Designing an antibody against the RNA-binding protein KhpA

The target is KhpA from Actinomycetota: MSDLAPRAHAVLAHLCTSIVDHPDEVSIETVVDGDKAVRFDVSVHNEDMGRVIGRRGRVASAIRTVVNAAGSTEGVSCKVEFID

The starting antibody Fv, with heavy (HC) and light (LC) chains each numbered sequentially: VH: QVQLTESGPGLVAPSQSLSITCTVSGFSLTSYSVHWVRQPPGKGLEWLVVIESDGGTDYNSALKSRLSISKDNSKSQVFLKMNSLQTDDTAMYYCARGYTMSYWGQGTTLTVSS VL: DIELTQSPATLSVTPGDSVSLSCRASQSIDDELHWYQQKSHESPRLLIKYASLRESGIPSRFSGSGSGTDFTLSINSVETEDFGMYFCQQQDSLPYTFGGGTKLEIK

Co-folded model of the target and the binder:
Amino acid sequence: MSDLAPRAHAVLAHLCTSIVDHPDEVSIETVVDGDKAVRFDVSVHNEDMGRVIGRRGRVASAIRTVVNAAGSTEGVSCKVEFID
Amino acid sequence: QVQLTESGPGLVAPSQSLSITCTVSGFSLTSYSVHWVRQPPGKGLEWLVVIESDGGTDYNSALKSRLSISKDNSKSQVFLKMNSLQTDDTAMYYCARGYTMSYWGQGTTLTVSS
Amino acid sequence: DIELTQSPATLSVTPGDSVSLSCRASQSIDDELHWYQQKSHESPRLLIKYASLRESGIPSRFSGSGSGTDFTLSINSVETEDFGMYFCQQQDSLPYTFGGGTKLEIK
Repeated sequence: MSDLAPRAHAVLAHLCTSIVDHPDEVSIETVVDGDKAVRFDVSVHNEDMGRVIGRRGRVASAIRTVVNAAGSTEGVSCKVEFID
Repeated sequence: QVQLTESGPGLVAPSQSLSITCTVSGFSLTSYSVHWVRQPPGKGLEWLVVIESDGGTDYNSALKSRLSISKDNSKSQVFLKMNSLQTDDTAMYYCARGYTMSYWGQGTTLTVSS
Repeated sequence: DIELTQSPATLSVTPGDSVSLSCRASQSIDDELHWYQQKSHESPRLLIKYASLRESGIPSRFSGSGSGTDFTLSINSVETEDFGMYFCQQQDSLPYTFGGGTKLEIK
């Protein structure tokens, strides 16, 4: 099911693993959210949550923007949730 | 389980200063931000301040001259200090965890009255 | 400061009705708009984050839409437990601000 938006998934994985201190703890679950819509549920090491969110949420916002843009090239609406 | 609990003096006279404490459990203050939000009786919500996991802070500019926020990570406590209290500072004061404020305390009432 | 204008101020409905609550921002806030429910004598409860992402544990009858300046919270088939206040909140620009609220009440 990651086949719906493989570029968006790859972009998300790259961004998250590049930002965190524990890249081996990054986990992305793809949840089908409609015919051409997915939600990526991202889990990271708890010490890395601040890194993926960033001050004023700016890192998370940037990640969501880039991933949605990648999804648009695949005709898929992509949402990103960082799981607590 | 994630919990936040506010505590404060309840009743304070005008012009005095107070400190309100948010005690947290089920998470580390080094991993999550904490916000303070207030709500006057029968009215809407006003965001006050945030302290980030790294200790950085951002204040509501309308109140910045009277507010300060700090935390003690080892005690799992966040402190809100407020100077020059006036009667219109009477409100329920909440602390909330996370950028999107997904967990809230039950609130503590502050009444500013002579 | 970004002003959030919620309408209507009060919405009187019968259980089973479907409703939409409006939140309009004074400038673009992209998708940095969150929706809260607050019942009498309770703390706010996060319902929807980033305009459209339902928080874990929130019933599927709640949904959010919009971006930029115009946002909508929809409740399909209102239940008796849904009556209360609904606030929108933006986190695009400091200070973070809340709307004035919409009261959902039984007709």

All structures and binding effects here are computed, not measured.

Q: HC D58 in CDR-H2 forms salt bridges with target loop residues R55 and R56. What does HC D58E do?

A: Predicted affinity falls sharply, and the model cannot place the mutant reliably. The charge is unchanged, so the longer side chain may fit poorly in this setting.

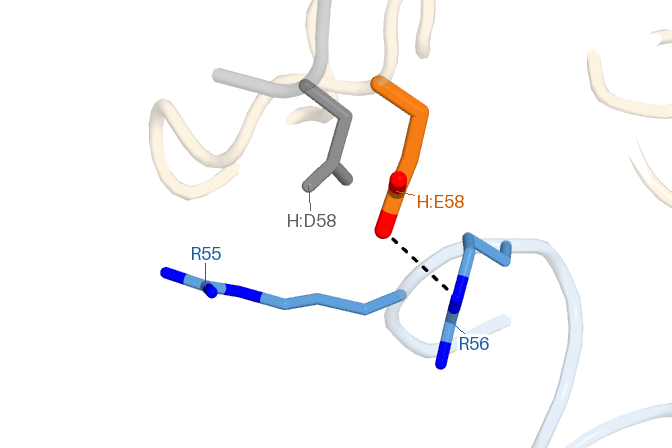
HC D58E by target R55 and R56, with the old side chain gray, the new orange and target residues blue. Only one of the repeated predictions is pictured each time, with dashes for its possible hydrogen bonds; a bond that most other predictions lack is treated as absent in the text.

Q: HC S53 in CDR-H2 grazes G50 in a target helix. How does HC S53Y fare?

A: It is expected to enhance affinity greatly and becomes the running best. Y53 rests against target G50, and HC D54 takes over the bridge to target R55 from HC D58. Glycine leaves the helix surface open, which probably suits a flat ring.

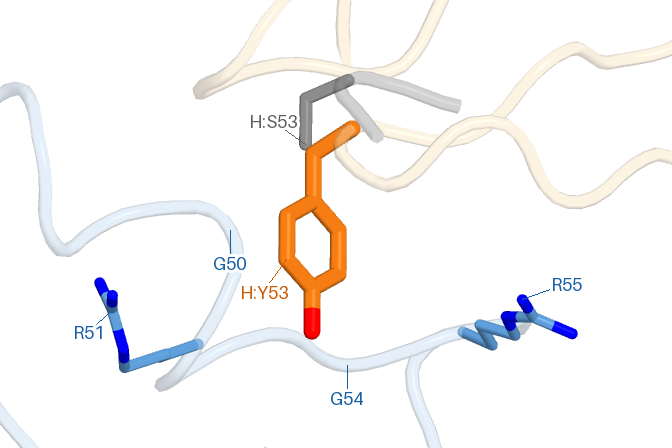
HC S53Y by target G50, R51, G54 and R55.

Q: HC Y53 covers target G50, HC D58 pairs with target R56, and LC D31 in CDR-L1 pairs with target R64. What about HC Y53D + HC D58E + LC D31F?

A: This mutant is far less likely to bind, by the model, and has no dependable pose. Losing the ring and disturbing the charge pairs could each contribute.

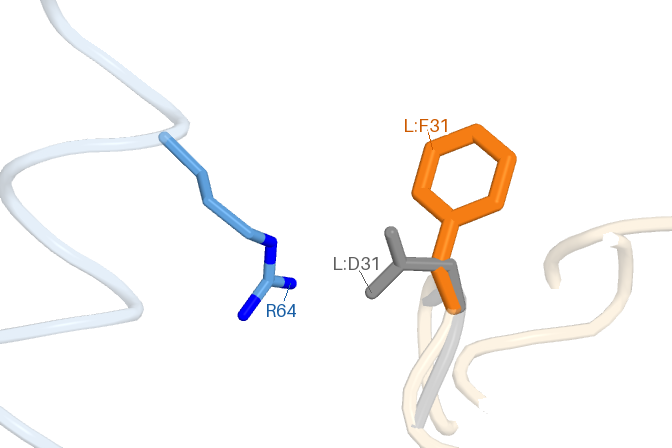
LC D31F by target R64, overlaid on the earlier pose.

Q: HC E52 in CDR-H2 lies against target R55 and hydrogen-bonds to the target R56 backbone. What follows from HC E52S?

A: The swap is predicted to impair binding. S52 only brushes target R55, although HC Y53 and D58 gain packing nearby. Serine seems too short to replace glutamate's contacts.

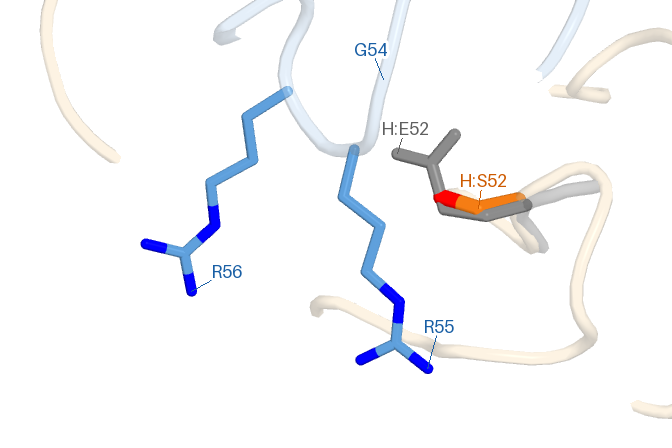
HC E52S by target G54, R55 and R56.

Q: HC E52 holds the target's R55–R56 loop, LC D31 bridges to target R64, and LC Y96 in CDR-L3 skims target R56. How does HC E52S + LC D31K + LC Y96H compare?

A: It underperforms badly in silico, with no reliable pose. Beyond the cost of E52S, lysine may repel target R64.

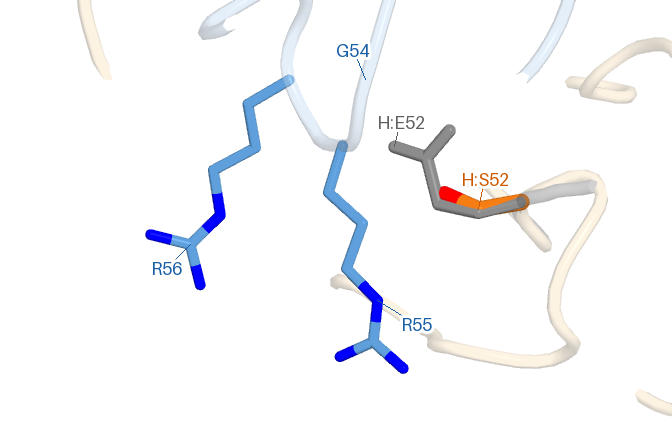
HC E52S by target G54, R55 and R56, overlaid on the earlier pose.

Q: HC Y32 in CDR-H1 leans on target M49, HC S102 in CDR-H3 hydrogen-bonds to target D84, and LC L94 in CDR-L3 meets target R56. What does HC Y32N + HC S102T + LC L94V do?

A: Predicted affinity falls. N32 and T102 make only glancing contact, and V94 loses its hold. The thinner packing and missing hydrogen bond may share the blame.

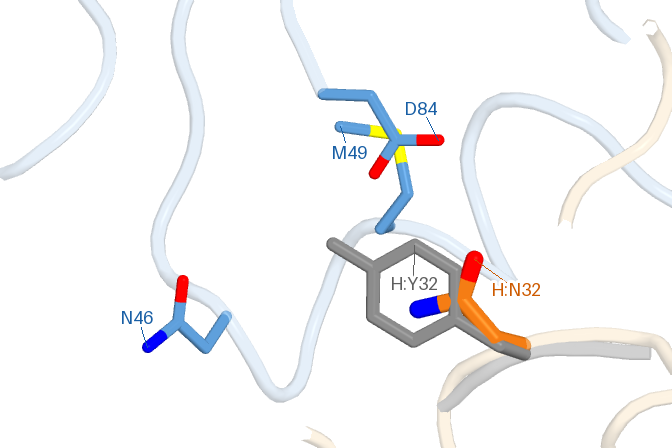
HC Y32N by target N46, M49 and D84.

Q: HC Y53 covers target G50, LC E32 in CDR-L1 pairs with target R64, and LC L53 in CDR-L2 touches target strand residue K79. What about HC Y53S + LC E32S + LC L53I?

A: The mutant is expected to reduce affinity greatly. HC S53 hardly reaches target G50, LC S32 loses the bridge, and LC I53 shifts to target R39. Undoing the earlier tyrosine gain probably matters, and new HC T57 and D58 contacts with the target loop do not compensate.

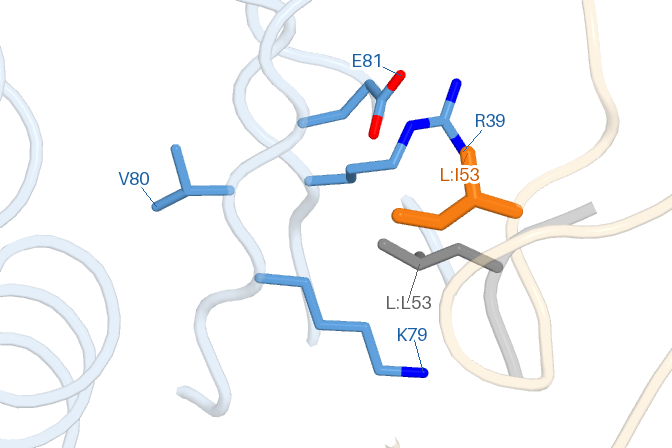
LC L53I by target R39, K79, V80 and E81.

Q: HC Y99 in CDR-H3 nestles against target I53, R56 and G57, hydrogen-bonding to the R56 backbone. HC Y53 still covers target G50, and LC E32 pairs with target R64. How does HC Y53F + HC Y99T + LC E32L fare?

A: Predicted affinity drops steeply. F53 keeps its contact and adds target G54, but T99 and L32 scarcely meet their partners. Threonine's short reach and the lost charge are the likelier causes.

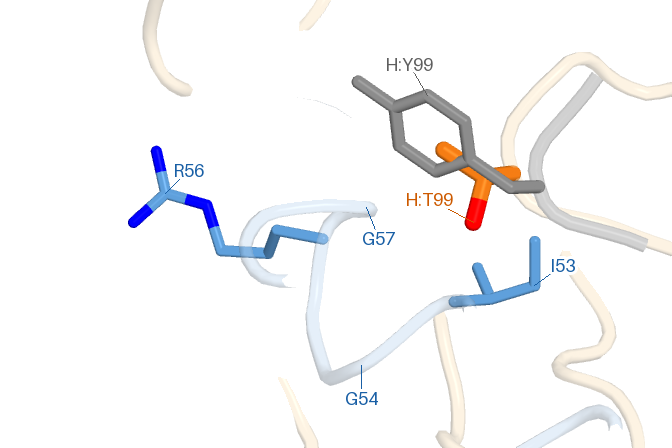
HC Y99T by target I53, G54, R56 and G57.

Q: HC Y32 rests on target M49, HC G56 in CDR-H2 grazes target R55, and HC Y99 lies along target I53, R56 and G57. What comes of HC Y32R + HC G56W + HC Y99Q?

A: It outperforms in silico and becomes the running best. R32 keeps target M49, hydrogen-bonds to target N46 and forms a salt bridge with target D84, while HC S31 loses its N46 bond. W56 lies against target R55. Q99 preserves the packing and bonds to the backbone of both target R56 and G57. Each swap plausibly helps, but none is tested alone.

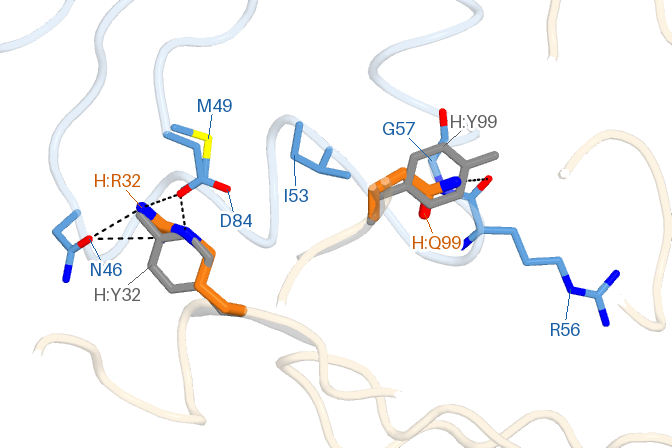
HC Y99Q and HC Y32R by target N46, M49, I53, R56, G57 and D84.

Q: HC Y53 now covers target G50 and R51, LC E32 pairs with target R64, and LC L53 sits on target R39 and K79. What does HC Y53G + LC E32D + LC L53P do?

A: The model makes it less likely to bind. LC D32 keeps the bridge, but HC G53 loses contact and LC P53 just brushes target K79. Lost packing is the probable cause.

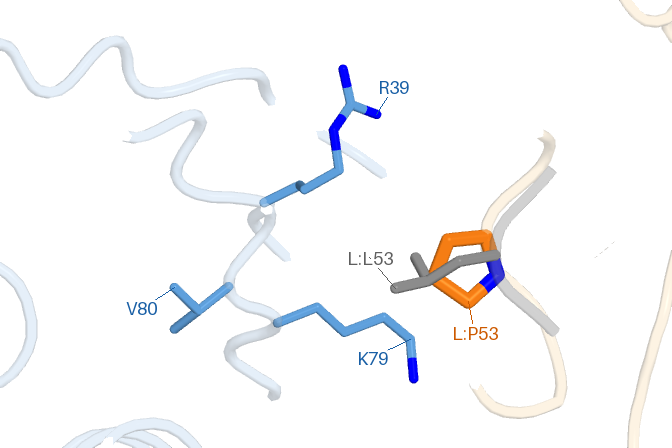
LC L53P by target R39, K79 and V80.

Q: In this running best, HC D58 bridges to target R56 alone. What does HC D58E do here?

A: Predicted affinity is essentially unchanged, so the swap is not kept. E58 only skims target R56, while the LC D92 backbone gains a hydrogen bond to it. The swaps adopted since the first mutant may make this bridge less important.

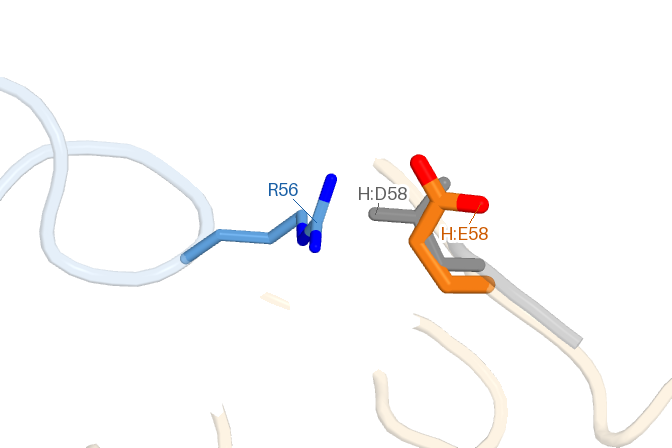
HC D58E by target R56.

Q: LC D31 now only grazes target R64, while LC L94 presses on target R56 and LC Y96 brushes it. What about LC D31E + LC L94V + LC Y96R?

A: It performs about equally in silico, and the running best stands. V94 still meets target R56, while E31 and R96 find no steady partner. LC E32 trades its bridge for a hydrogen bond to target S61, and LC Q91 bonds to the target R56 backbone, so gains may offset losses.

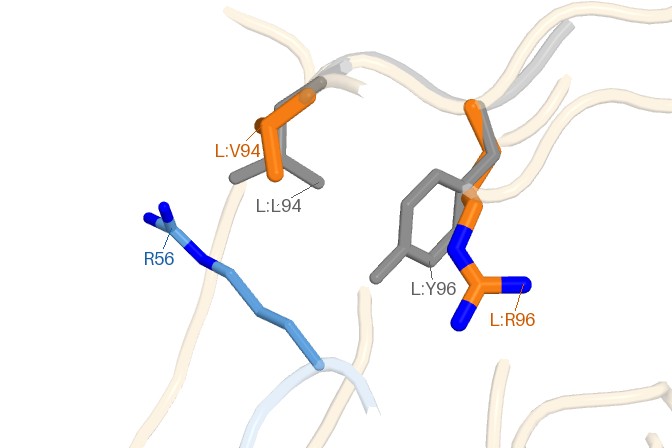
LC L94V and LC Y96R by target R56.

Q: LC Y50 in CDR-L2 lies against target helix residue R64. How does LC Y50M compare?

A: Little change in affinity is expected, and the running best stays. M50 also lies against target R64, though LC E32 loses its bridge. A ring appears unnecessary for covering this arginine.

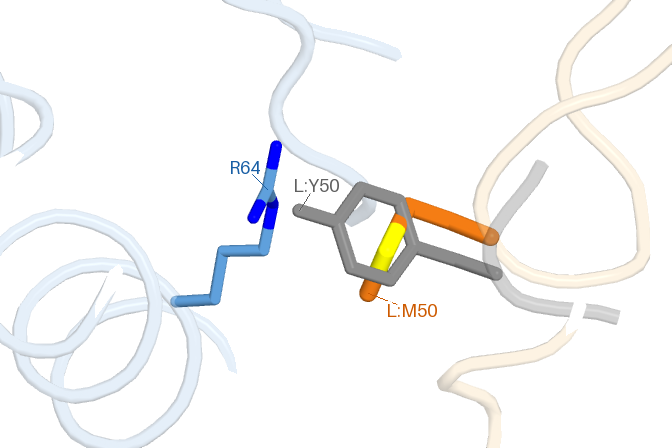
LC Y50M by target R64.

Q: HC S31 in CDR-H1 shares a backbone hydrogen bond with target G50, HC S102 grazes target D84, and LC Q91 in CDR-L3 has no steady contact. What does HC S31H + HC S102N + LC Q91D do?

A: It is predicted to improve binding and becomes the running best. H31 settles against target N46 and E47, while N102 and D91 only brush target D84 and R56, respectively. LC E32 also gains target S61, and LC L53 gains target E81. Histidine's broader surface and an acid near arginine may both help, though neither is isolated.

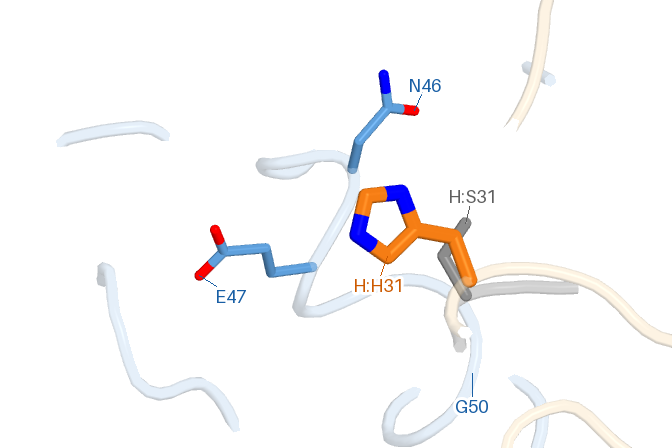
HC S31H by target N46, E47 and G50.

Q: HC D58 pairs with target R56, LC E32 engages target S61 and R64, and LC L53 spans target R39, K79 and E81. What about HC D58N + LC E32T + LC L53D?

A: Predicted affinity falls, and the pose shifts. N58 and T32 lose their contacts, and HC R32 lets go of target N46. LC D53 gains a bridge to target K79, apparently too little to repay the lost charge pairs and packing.

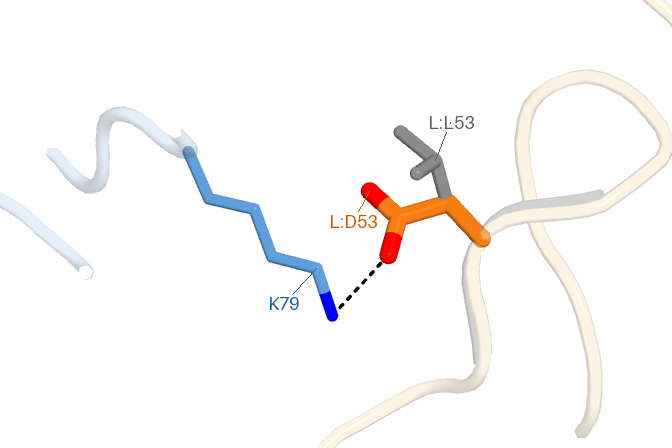
LC L53D by target K79, with the previous binder overlaid on the new pose.

Q: HC R32 engages target N46, M49 and D84, HC E52 holds target R55 and R56, and HC D54 in CDR-H2 bridges to target R55. How does HC R32Y + HC E52L + HC D54N fare?

A: It is far less likely to bind, by the model, which finds no trustworthy pose. Every swap removes a charge facing an opposite one, a plausible explanation.

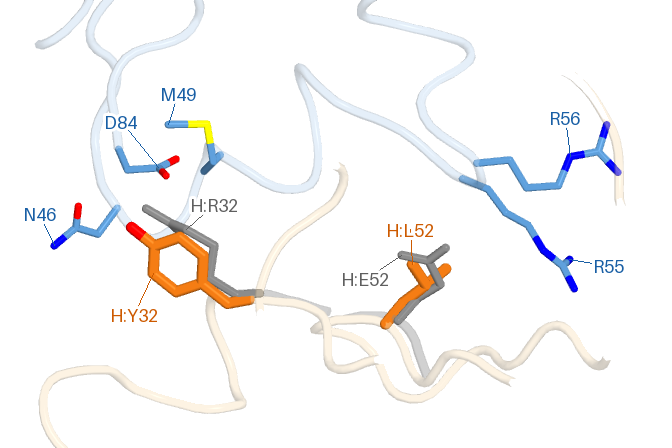
HC R32Y and HC E52L by target N46, M49, R55, R56 and D84.

The overall best carries HC S31H + Y32R + S53Y + G56W + Y99Q + S102N and LC Q91D. It has a confidently modelled interface and far outperforms the start in silico.

Its sequence is: VH: QVQLTESGPGLVAPSQSLSITCTVSGFSLTHRSVHWVRQPPGKGLEWLVVIEYDGWTDYNSALKSRLSISKDNSKSQVFLKMNSLQTDDTAMYYCARGQTMNYWGQGTTLTVSS VL: DIELTQSPATLSVTPGDSVSLSCRASQSIDDELHWYQQKSHESPRLLIKYASLRESGIPSRFSGSGSGTDFTLSINSVETEDFGMYFCQQDDSLPYTFGGGTKLEIK

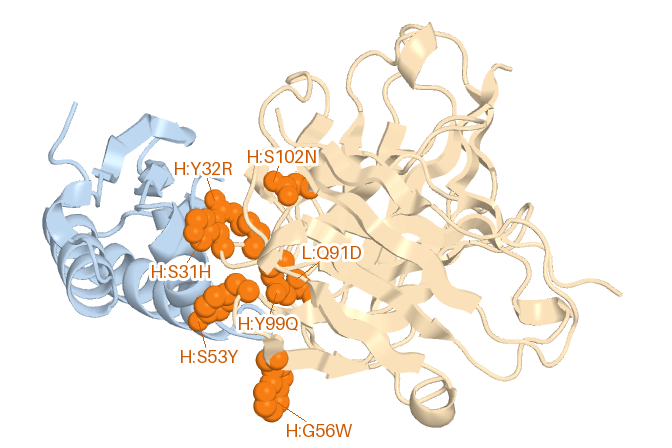
The final complex, with the target pale blue, the binder pale orange and changed side chains as orange spheres.

The predictions favor acids around the target's R55–R56 loop, at HC 52, 54 and 58, and an aromatic ring at HC 53 over target G50. The best-supported choices are HC Y53 and E52, each tested by a single swap. Grouped swaps support HC W56 against target R55, HC Q99 reaching the loop backbone, HC H31 against target N46 and E47, and HC R32 joining HC R97 at target D84.

On the light chain, the predictions favor acids at LC 31 and 32 facing target R64, with tyrosine or methionine at LC 50. LC L53 covers the target's strands, flanked by LC K49 pairing with target E81 and LC S52 bonding to target K79.

The model argues against shrinking HC 52 or 53, putting threonine at HC 99, and stripping several charges at once. Even a conservative swap needs checking in context, since HC D58E is predicted to be costly in one design and neutral in another.